Client: The site I want to cover on a DNA gyrase inhibitor from Bacillaceae mixes oily, polar and charged side chains. What chemical problem does that pose?

Consultant: Burying oily surface is generally favorable, but a polar group buried along with it loses its water and needs a new partner. A binder has to manage both while matching the site's shape.

Client: The target, possibly one domain of the protein, is: MPAARIAYVRHVGPYGMGNIEAMRRIKEWGRENGLMQGVGVIVGLSHDDPETTRSEHCRYDAGIVIPEGVLLDDQVSEGVLLPGRYAIYEIEHTAEAIGTAWGMIFLDLKRDGILVDMDRPALERYSEEKIERHLCEICVPVK

My starting minibinder, of 80 residues, is: DDDDDDPIVTLFIFQDGDELYAVIMVFDDDGNLLARIEEPITEPVSYEEARQLLRDTGLFSKKDVKKMKFVLAPVTVLDF

Predicted structure:
Amino acid sequence: MPAARIAYVRHVGPYGMGNIEAMRRIKEWGRENGLMQGVGVIVGLSHDDPETTRSEHCRYDAGIVIPEGVLLDDQVSEGVLLPGRYAIYEIEHTAEAIGTAWGMIFLDLKRDGILVDMDRPALERYSEEKIERHLCEICVPVK
Amino acid sequence: DDDDDDPIVTLFIFQDGDELYAVIMVFDDDGNLLARIEEPITEPVSYEEARQLLRDTGLFSKKDVKKMKFVLAPVTVLDF
Repeated sequence: MPAARIAYVRHVGPYGMGNIEAMRRIKEWGRENGLMQGVGVIVGLSHDDPETTRSEHCRYDAGIVIPEGVLLDDQVSEGVLLPGRYAIYEIEHTAEAIGTAWGMIFLDLKRDGILVDMDRPALERYSEEKIERHLCEICVPVK
Repeated sequence: DDDDDDPIVTLFIFQDGDELYAVIMVFDDDGNLLARIEEPITEPVSYEEARQLLRDTGLFSKKDVKKMKFVLAPVTVLDF
């Protein structure tokens, strides 16, 4: 995946309602700035592992990929979707398919001898085109 | 990696309209689904609360639940 410039809203705290609210806010910001129609790409970045990070310190970024020259306001922060190799899993946009995919990803990568890159976050990726086809993506950074 | 054969647990929180749900899935090391719990919630579910829900099923011993490895539990947005 190439590097991409993103605008994002961050939630710090237990993964849950704050993540959903951050996602609502970035989608609303994207609509107000004409970024959602046809080509909008939304990402959810879970930066911390709740197994090893206290829940009140977990960081979640709800982001939208932005083209060069888009002006940001004080409602969002600027970031970068990090470039490199990713294992990309296209899945049905359902709770069961996403849950199964997350559970199976580490087993599949281990079986294939593929090392996860722990310096970049794993992410869920959404586009309007894929959502209309009832699909979404999980992207796991790999070495 | 001395934990290769321990079950893997996924915990998701998703929104369907005005309601939130926690979904907990337990897989063995071959990818077989051992248990699935879906609960409506009003507050985020911690890993310790998820372990208690799994203990309450009667399907797993306390020792087994303690050994379970939780993977990242990203929030999935189903409502666009």

Consultant: Every structure and outcome I describe is computed, with no experiment behind it. Each mutant is compared with the working design, the best so far, which begins as your sequence. Substitutions are always in the binder.

Client: What does F12A+F27M do?

Consultant: Predicted binding stays about level. The starting design has no reliable placement on the target. In the mutant, binder Met27, on the second strand, touches target Thr100 and Gly103, while Ala12, on the first, finds no lasting partner. Neither substitution is kept.

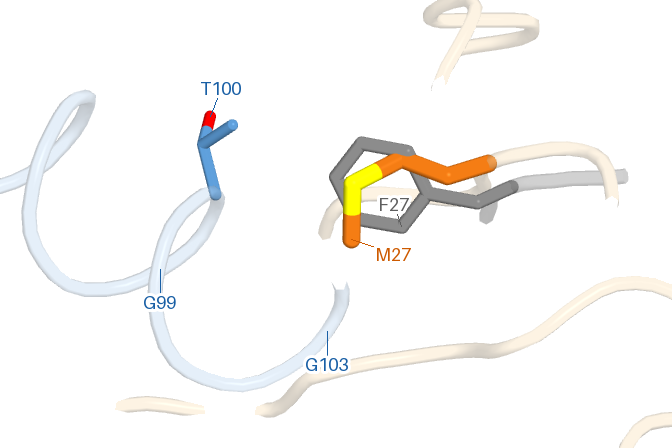
F27M near target Gly99, Thr100 and Gly103, with the old side chain gray, the new one orange and target residues blue. Only one of the repeated predictions is pictured each time, with dashes for its possible hydrogen bonds; a bond that most other predictions lack is treated as absent in the text.

Client: And Q15E, on the first strand?

Consultant: The model sees no real change. An acid replaces an amide of similar size, and the binder's position stays uncertain, so I cannot assign the charge a partner.

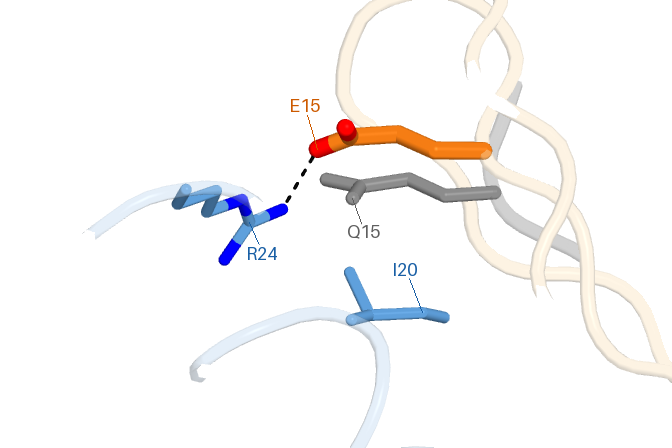
Q15E with target Ile20 and Arg24.

Client: What about D29F?

Consultant: It is about as likely to bind, by the model. Trading a loop charge for an aromatic ring adds oily surface but yields no dependable docking.

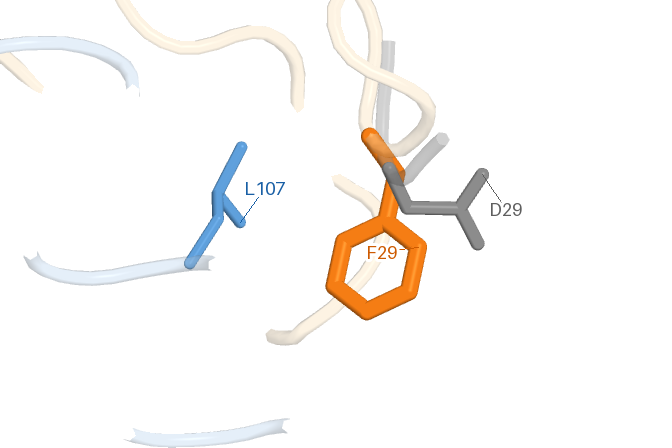
D29F with target Leu107.

Client: How does F12L fare?

Consultant: It is predicted to leave binding much as it is. Leucine keeps this strand position hydrophobic without the ring, and the binder remains unsettled on the target.

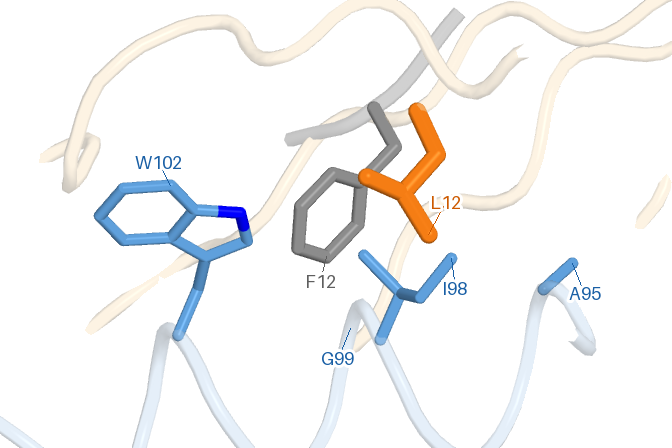
F12L with target Ala95, Ile98, Gly99 and Trp102.

Client: And F14T+P74K?

Consultant: That pair is predicted to weaken binding. It removes a ring from the first strand and a rigid proline from the C-terminal loop, but there are no trustworthy contacts to show which matters.

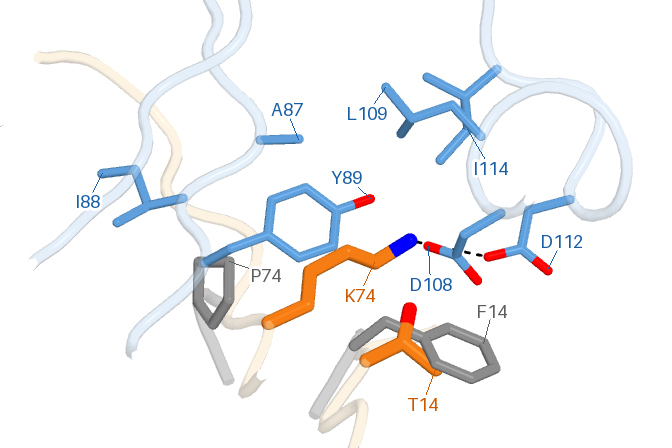
F14T+P74K, with the old binder laid onto the new pose, near target residues including Tyr89, Asp108 and Leu109.

Client: What happens with F80Y?

Consultant: Predicted stability hardly moves. The binder's terminal ring gains a hydroxyl, and the arrangement of the complex stays unresolved.

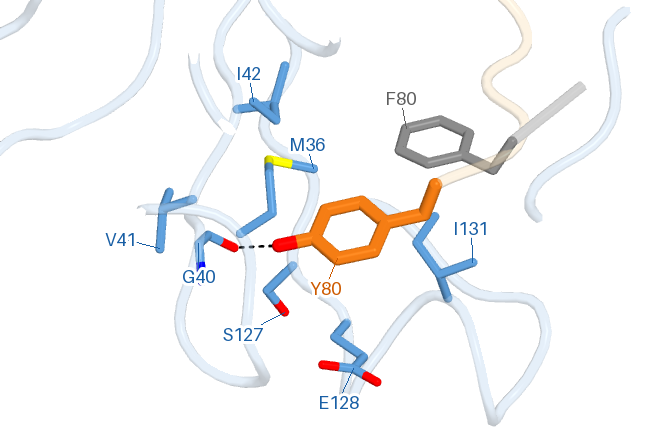
F80Y with target residues including Met36, Ile42, Glu128 and Ile131.

Client: How about T10Q+L72Q?

Consultant: Together they are predicted to destabilize the complex. Glutamine displaces a threonine that suits strands and an oily loop leucine. Either could be costly, but the placement is too uncertain to say.

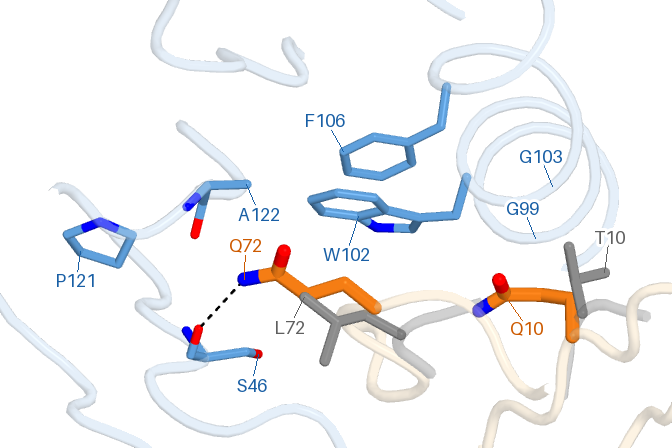
T10Q+L72Q with target residues including Ser46, Trp102 and Phe106.

Client: What does I8V do?

Consultant: It makes no clear difference to predicted binding. The first strand keeps a branched, oily side chain, one carbon smaller, and still no definite interface emerges.

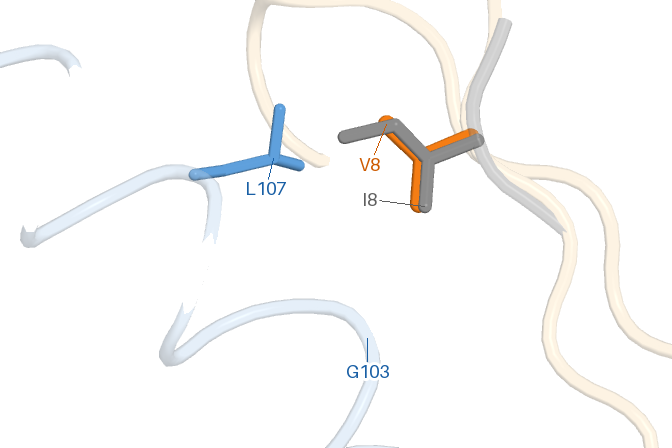
I8V with target Gly103 and Leu107.

Client: And M25Y+Y47W?

Consultant: This mutant is less likely to bind, by the model. It adds bulk to the binder's second strand and its helix, but no reliable contacts explain the decline.

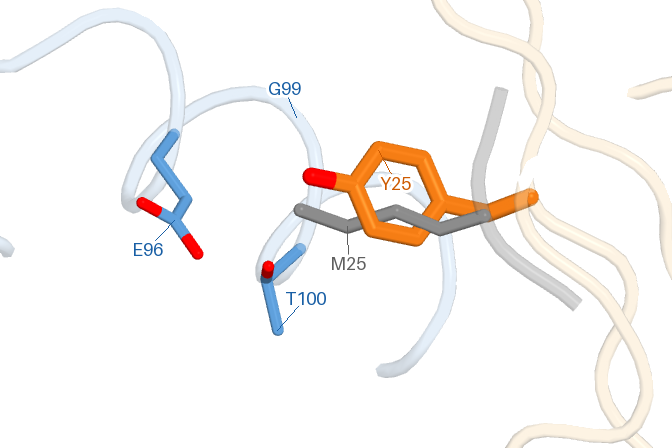
M25Y with target Glu96, Gly99 and Thr100.

Client: What about L20R+V75Q?

Consultant: Weaker binding is predicted. Hydrophobic residues in the second strand and the C-terminal loop become charged and polar, respectively. With the docking unresolved, I cannot blame either one.

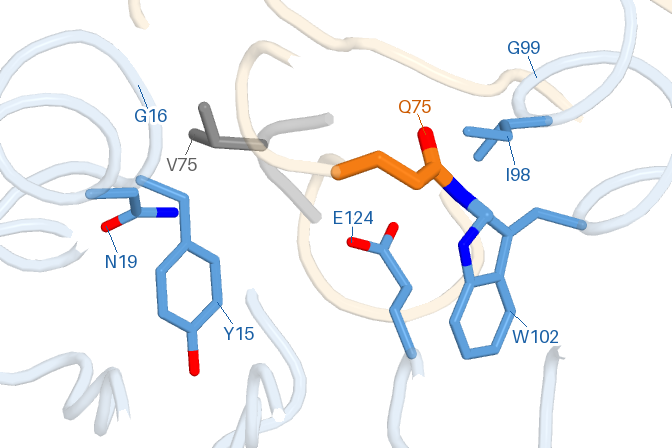
V75Q with target residues including Tyr15, Asn19 and Trp102.

Client: How does D1E+F12L do?

Consultant: The prediction is essentially unchanged, as with F12L alone. Lengthening the acid at the binder's N-terminus does nothing evident to locate it on the target.

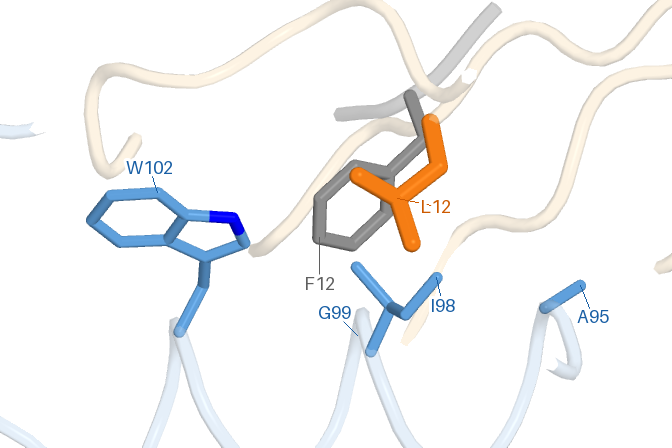
F12L with target Ala95, Ile98, Gly99 and Trp102.

Client: And A73K?

Consultant: It is predicted neither to strengthen nor to weaken binding appreciably. A long, positive side chain in the C-terminal loop leaves the placement doubtful. The starting sequence remains the working design.

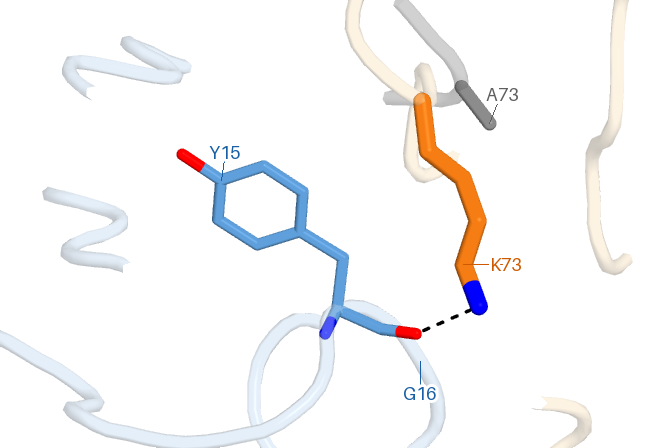
A73K with target Tyr15 and Gly16.

Client: What does V77N do?

Consultant: It is predicted to stabilize the complex, and it becomes the working design. Where the valine version has no credible placement, this one docks convincingly. Binder Asn77, in the C-terminal loop, rests against target Met23 and Tyr126. It hydrogen-bonds to target Tyr60 and Tyr126, and its backbone bonds to target His93.

Asparagine's amide can both donate and accept hydrogen bonds, which valine's side chain cannot. I infer that satisfying these polar groups helps fix the loop in one position.

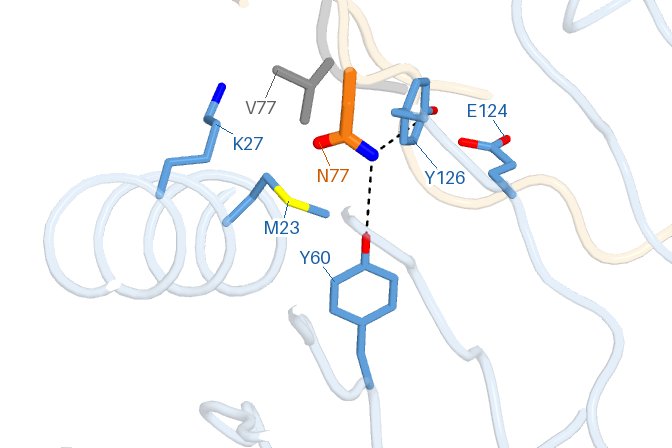
V77N with target Met23, Lys27, Tyr60, Glu124 and Tyr126.

Client: What about V75I+D79Q on that background?

Consultant: The pair is predicted to weaken binding, so it is dropped. Binder Ile75 meets the same target residues as the valine: Gly16, Asn19 and Ile20. Gln79 keeps the backbone hydrogen bond that Asp79 makes to target Lys27.

Between them, binder Asn77 loses its hydrogen bond to target Tyr60 and gains a backbone bond to Tyr126. Extra bulk may nudge the loop, or the lost negative charge near the lysine may matter. This mutant cannot separate the two.

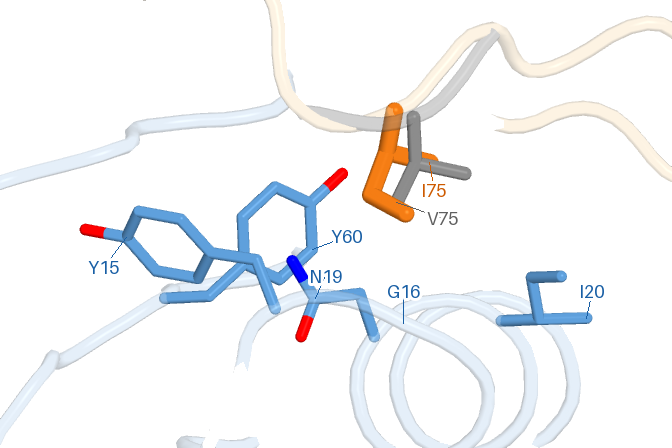
V75I with target Tyr15, Gly16, Asn19, Ile20 and Tyr60.

Client: And F12Y+T76A?

Consultant: Binding is predicted to strengthen greatly, and both substitutions join V77N in the working design. Binder Tyr12 lies against target Ala95 and Gly99, as the phenylalanine does, and adds a hydrogen bond to the backbone of Ala95. Binder Ala76 keeps the threonine's contacts with target Ala95 and Ile98, using a smaller, nonpolar side chain.

Elsewhere, binder Leu72 gains contact with target Trp102 and Phe106, and binder Arg36 with target Glu96. Binder Val71 leaves target Trp102, Val75 leaves target Gly16, and the salt bridge from binder Arg51 to target Glu51 disappears. An anchored ring and a closer-fitting loop are both plausible reasons, but neither substitution can take the credit alone.

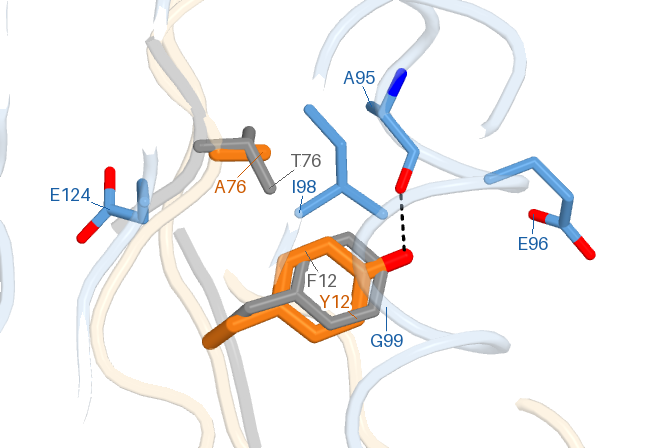
F12Y+T76A with target Ala95, Glu96, Ile98, Gly99 and Glu124.

Client: How does I8T fare?

Consultant: By the model it is far less likely to bind, and it is not kept. Binder Ile8 covers target Gly103 and Leu107 on a helix, whereas threonine only grazes them. Binder Val75 also gives up target Tyr60 and picks up Gly16.

Glycine leaves the helix surface open, and leucine offers a greasy partner, so a shorter, polar side chain probably covers this patch poorly. Valine's neutral result at position 8 comes from a binder without a settled placement, so it does not show that smaller is safe here.

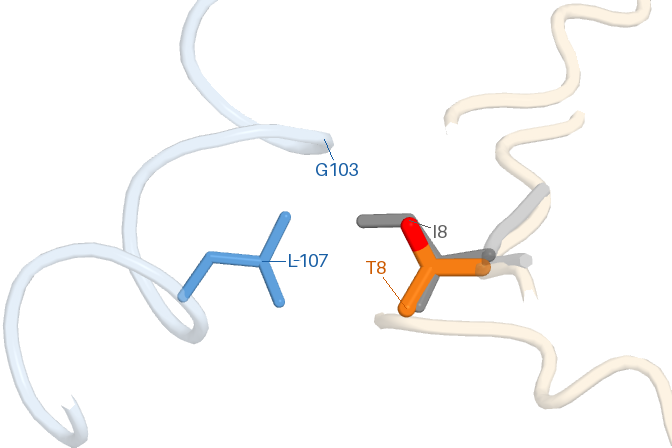
I8T with target Gly103 and Leu107.

Client: What about F80W?

Consultant: It is predicted to destabilize the complex sharply, so phenylalanine stays. Binder Phe80 nestles among target Lys27, Ile42, His93, Tyr126 and Ile131. Tryptophan keeps Ile42, Tyr126 and Ile131, but exchanges Lys27 and His93 for Met36, Gly40, Ser127 and Glu128.

Further up the loop, binder Leu72 loses target Trp102 and Phe106, and Pro74 loses Trp102. New hydrogen bonds from binder Asn77 and the restored bridge from binder Arg51 to target Glu51 do not compensate. The larger ring probably needs a different seat and pulls the loop out of place. Tyrosine's neutral result, again on the unsettled binder, says little about this pocket.

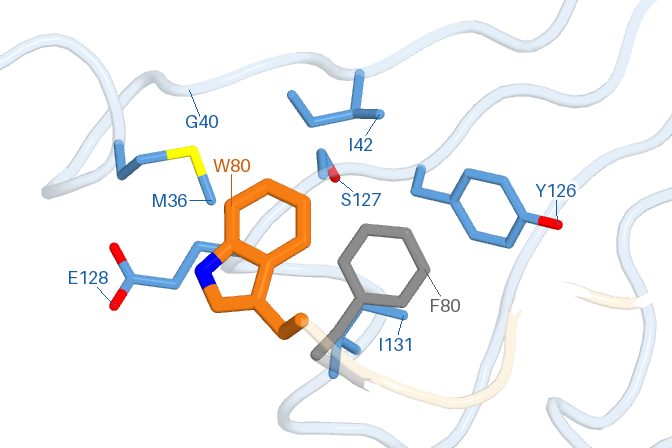
F80W with target residues including Met36, Ile42, Tyr126 and Ile131.

Client: And A76F?

Consultant: Much weaker binding is predicted, and alanine stays. Binder Ala76 sits against target Ala95 and Ile98, while the ring shifts to Ile98 and Gly99. The binder's strands also lose contacts: Ile8 with target Gly103, Ile13 with target Gly16, and Met25 with target Glu96.

Binder Arg51 regains its salt bridge and Val75 its contact with target Gly16, to no avail. I suspect the ring acts as a wedge where the smaller threonine and alanine both fit.

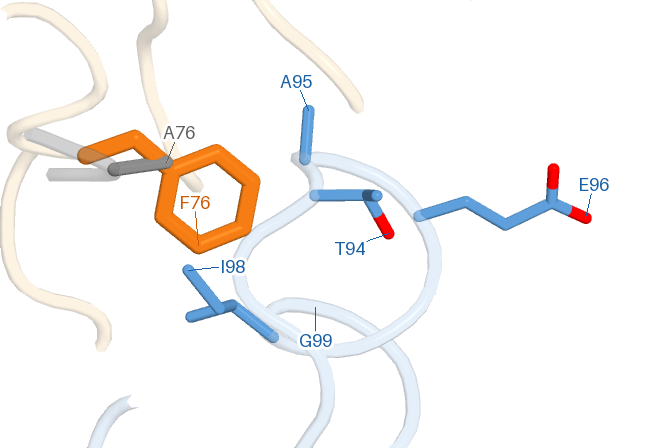
A76F with target Thr94, Ala95, Glu96, Ile98 and Gly99.

Client: What does A73E+D79L do?

Consultant: It makes the binder much less likely to bind, by the model, and is set aside. In the working design, binder Ala73 touches target Trp102, and the backbone of Asp79 bonds to target Lys27. The mutant has no reliable placement at all.

An acid crowded against tryptophan could be costly, as could removing one near lysine. Both mutants that replace Asp79 do worse, but each carries another substitution, so the cause stays open.

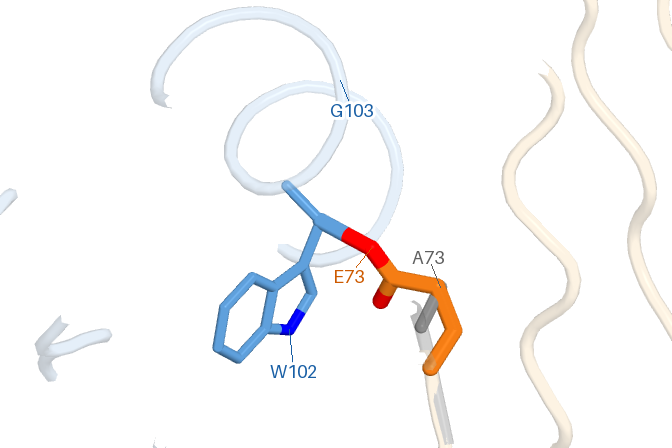
A73E with target Trp102 and Gly103.

Client: Which design comes out best overall?

Consultant: The one carrying F12Y+T76A+V77N. It is predicted to bind far more strongly than the start, and the model places it with confidence.

Its sequence is: DDDDDDPIVTLYIFQDGDELYAVIMVFDDDGNLLARIEEPITEPVSYEEARQLLRDTGLFSKKDVKKMKFVLAPVANLDF

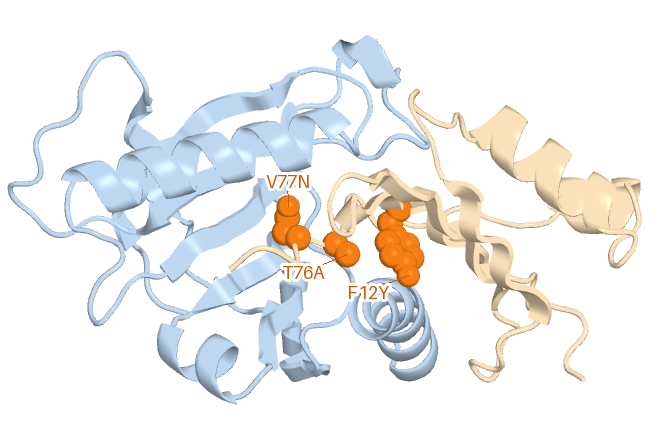
The whole final complex, with the target pale blue, the binder pale orange and the side chains that differ from the start as orange spheres.

Client: So what does this target want from a binder?

Consultant: The predictions favor a sheet lying against the target helix from Ala95 to Leu107, with the C-terminal loop fitted alongside. On the sheet, they favor hydrophobic isoleucine at binder position 8, over target Gly103 and Leu107. Tyrosine at 12 can both cover the helix and hydrogen-bond to its backbone, though its benefit is seen only together with Ala76. Binder Met25 and Phe27 add cover, and Arg36 forms a salt bridge with target Glu96, but none of these is tested alone.

In the loop, the clearest preference is asparagine at 77, whose amide in the final complex bonds to target Tyr60 and Glu124. The predictions also favor a small residue at 76 and phenylalanine at 80, beside target Ile42, Tyr126 and Ile131. Nonpolar binder Leu72, Ala73 and Pro74 gather around target Trp102. Keeping them, along with Val75 and Asp79, is the cautious choice.

Avoid a short polar residue at 8, a bulky ring at 76 and tryptophan at 80. Be wary of judging a design by one attractive contact, too: the bridge from binder Arg51 to target Glu51 appears in mutants with much weaker predicted binding, and the best design does without it.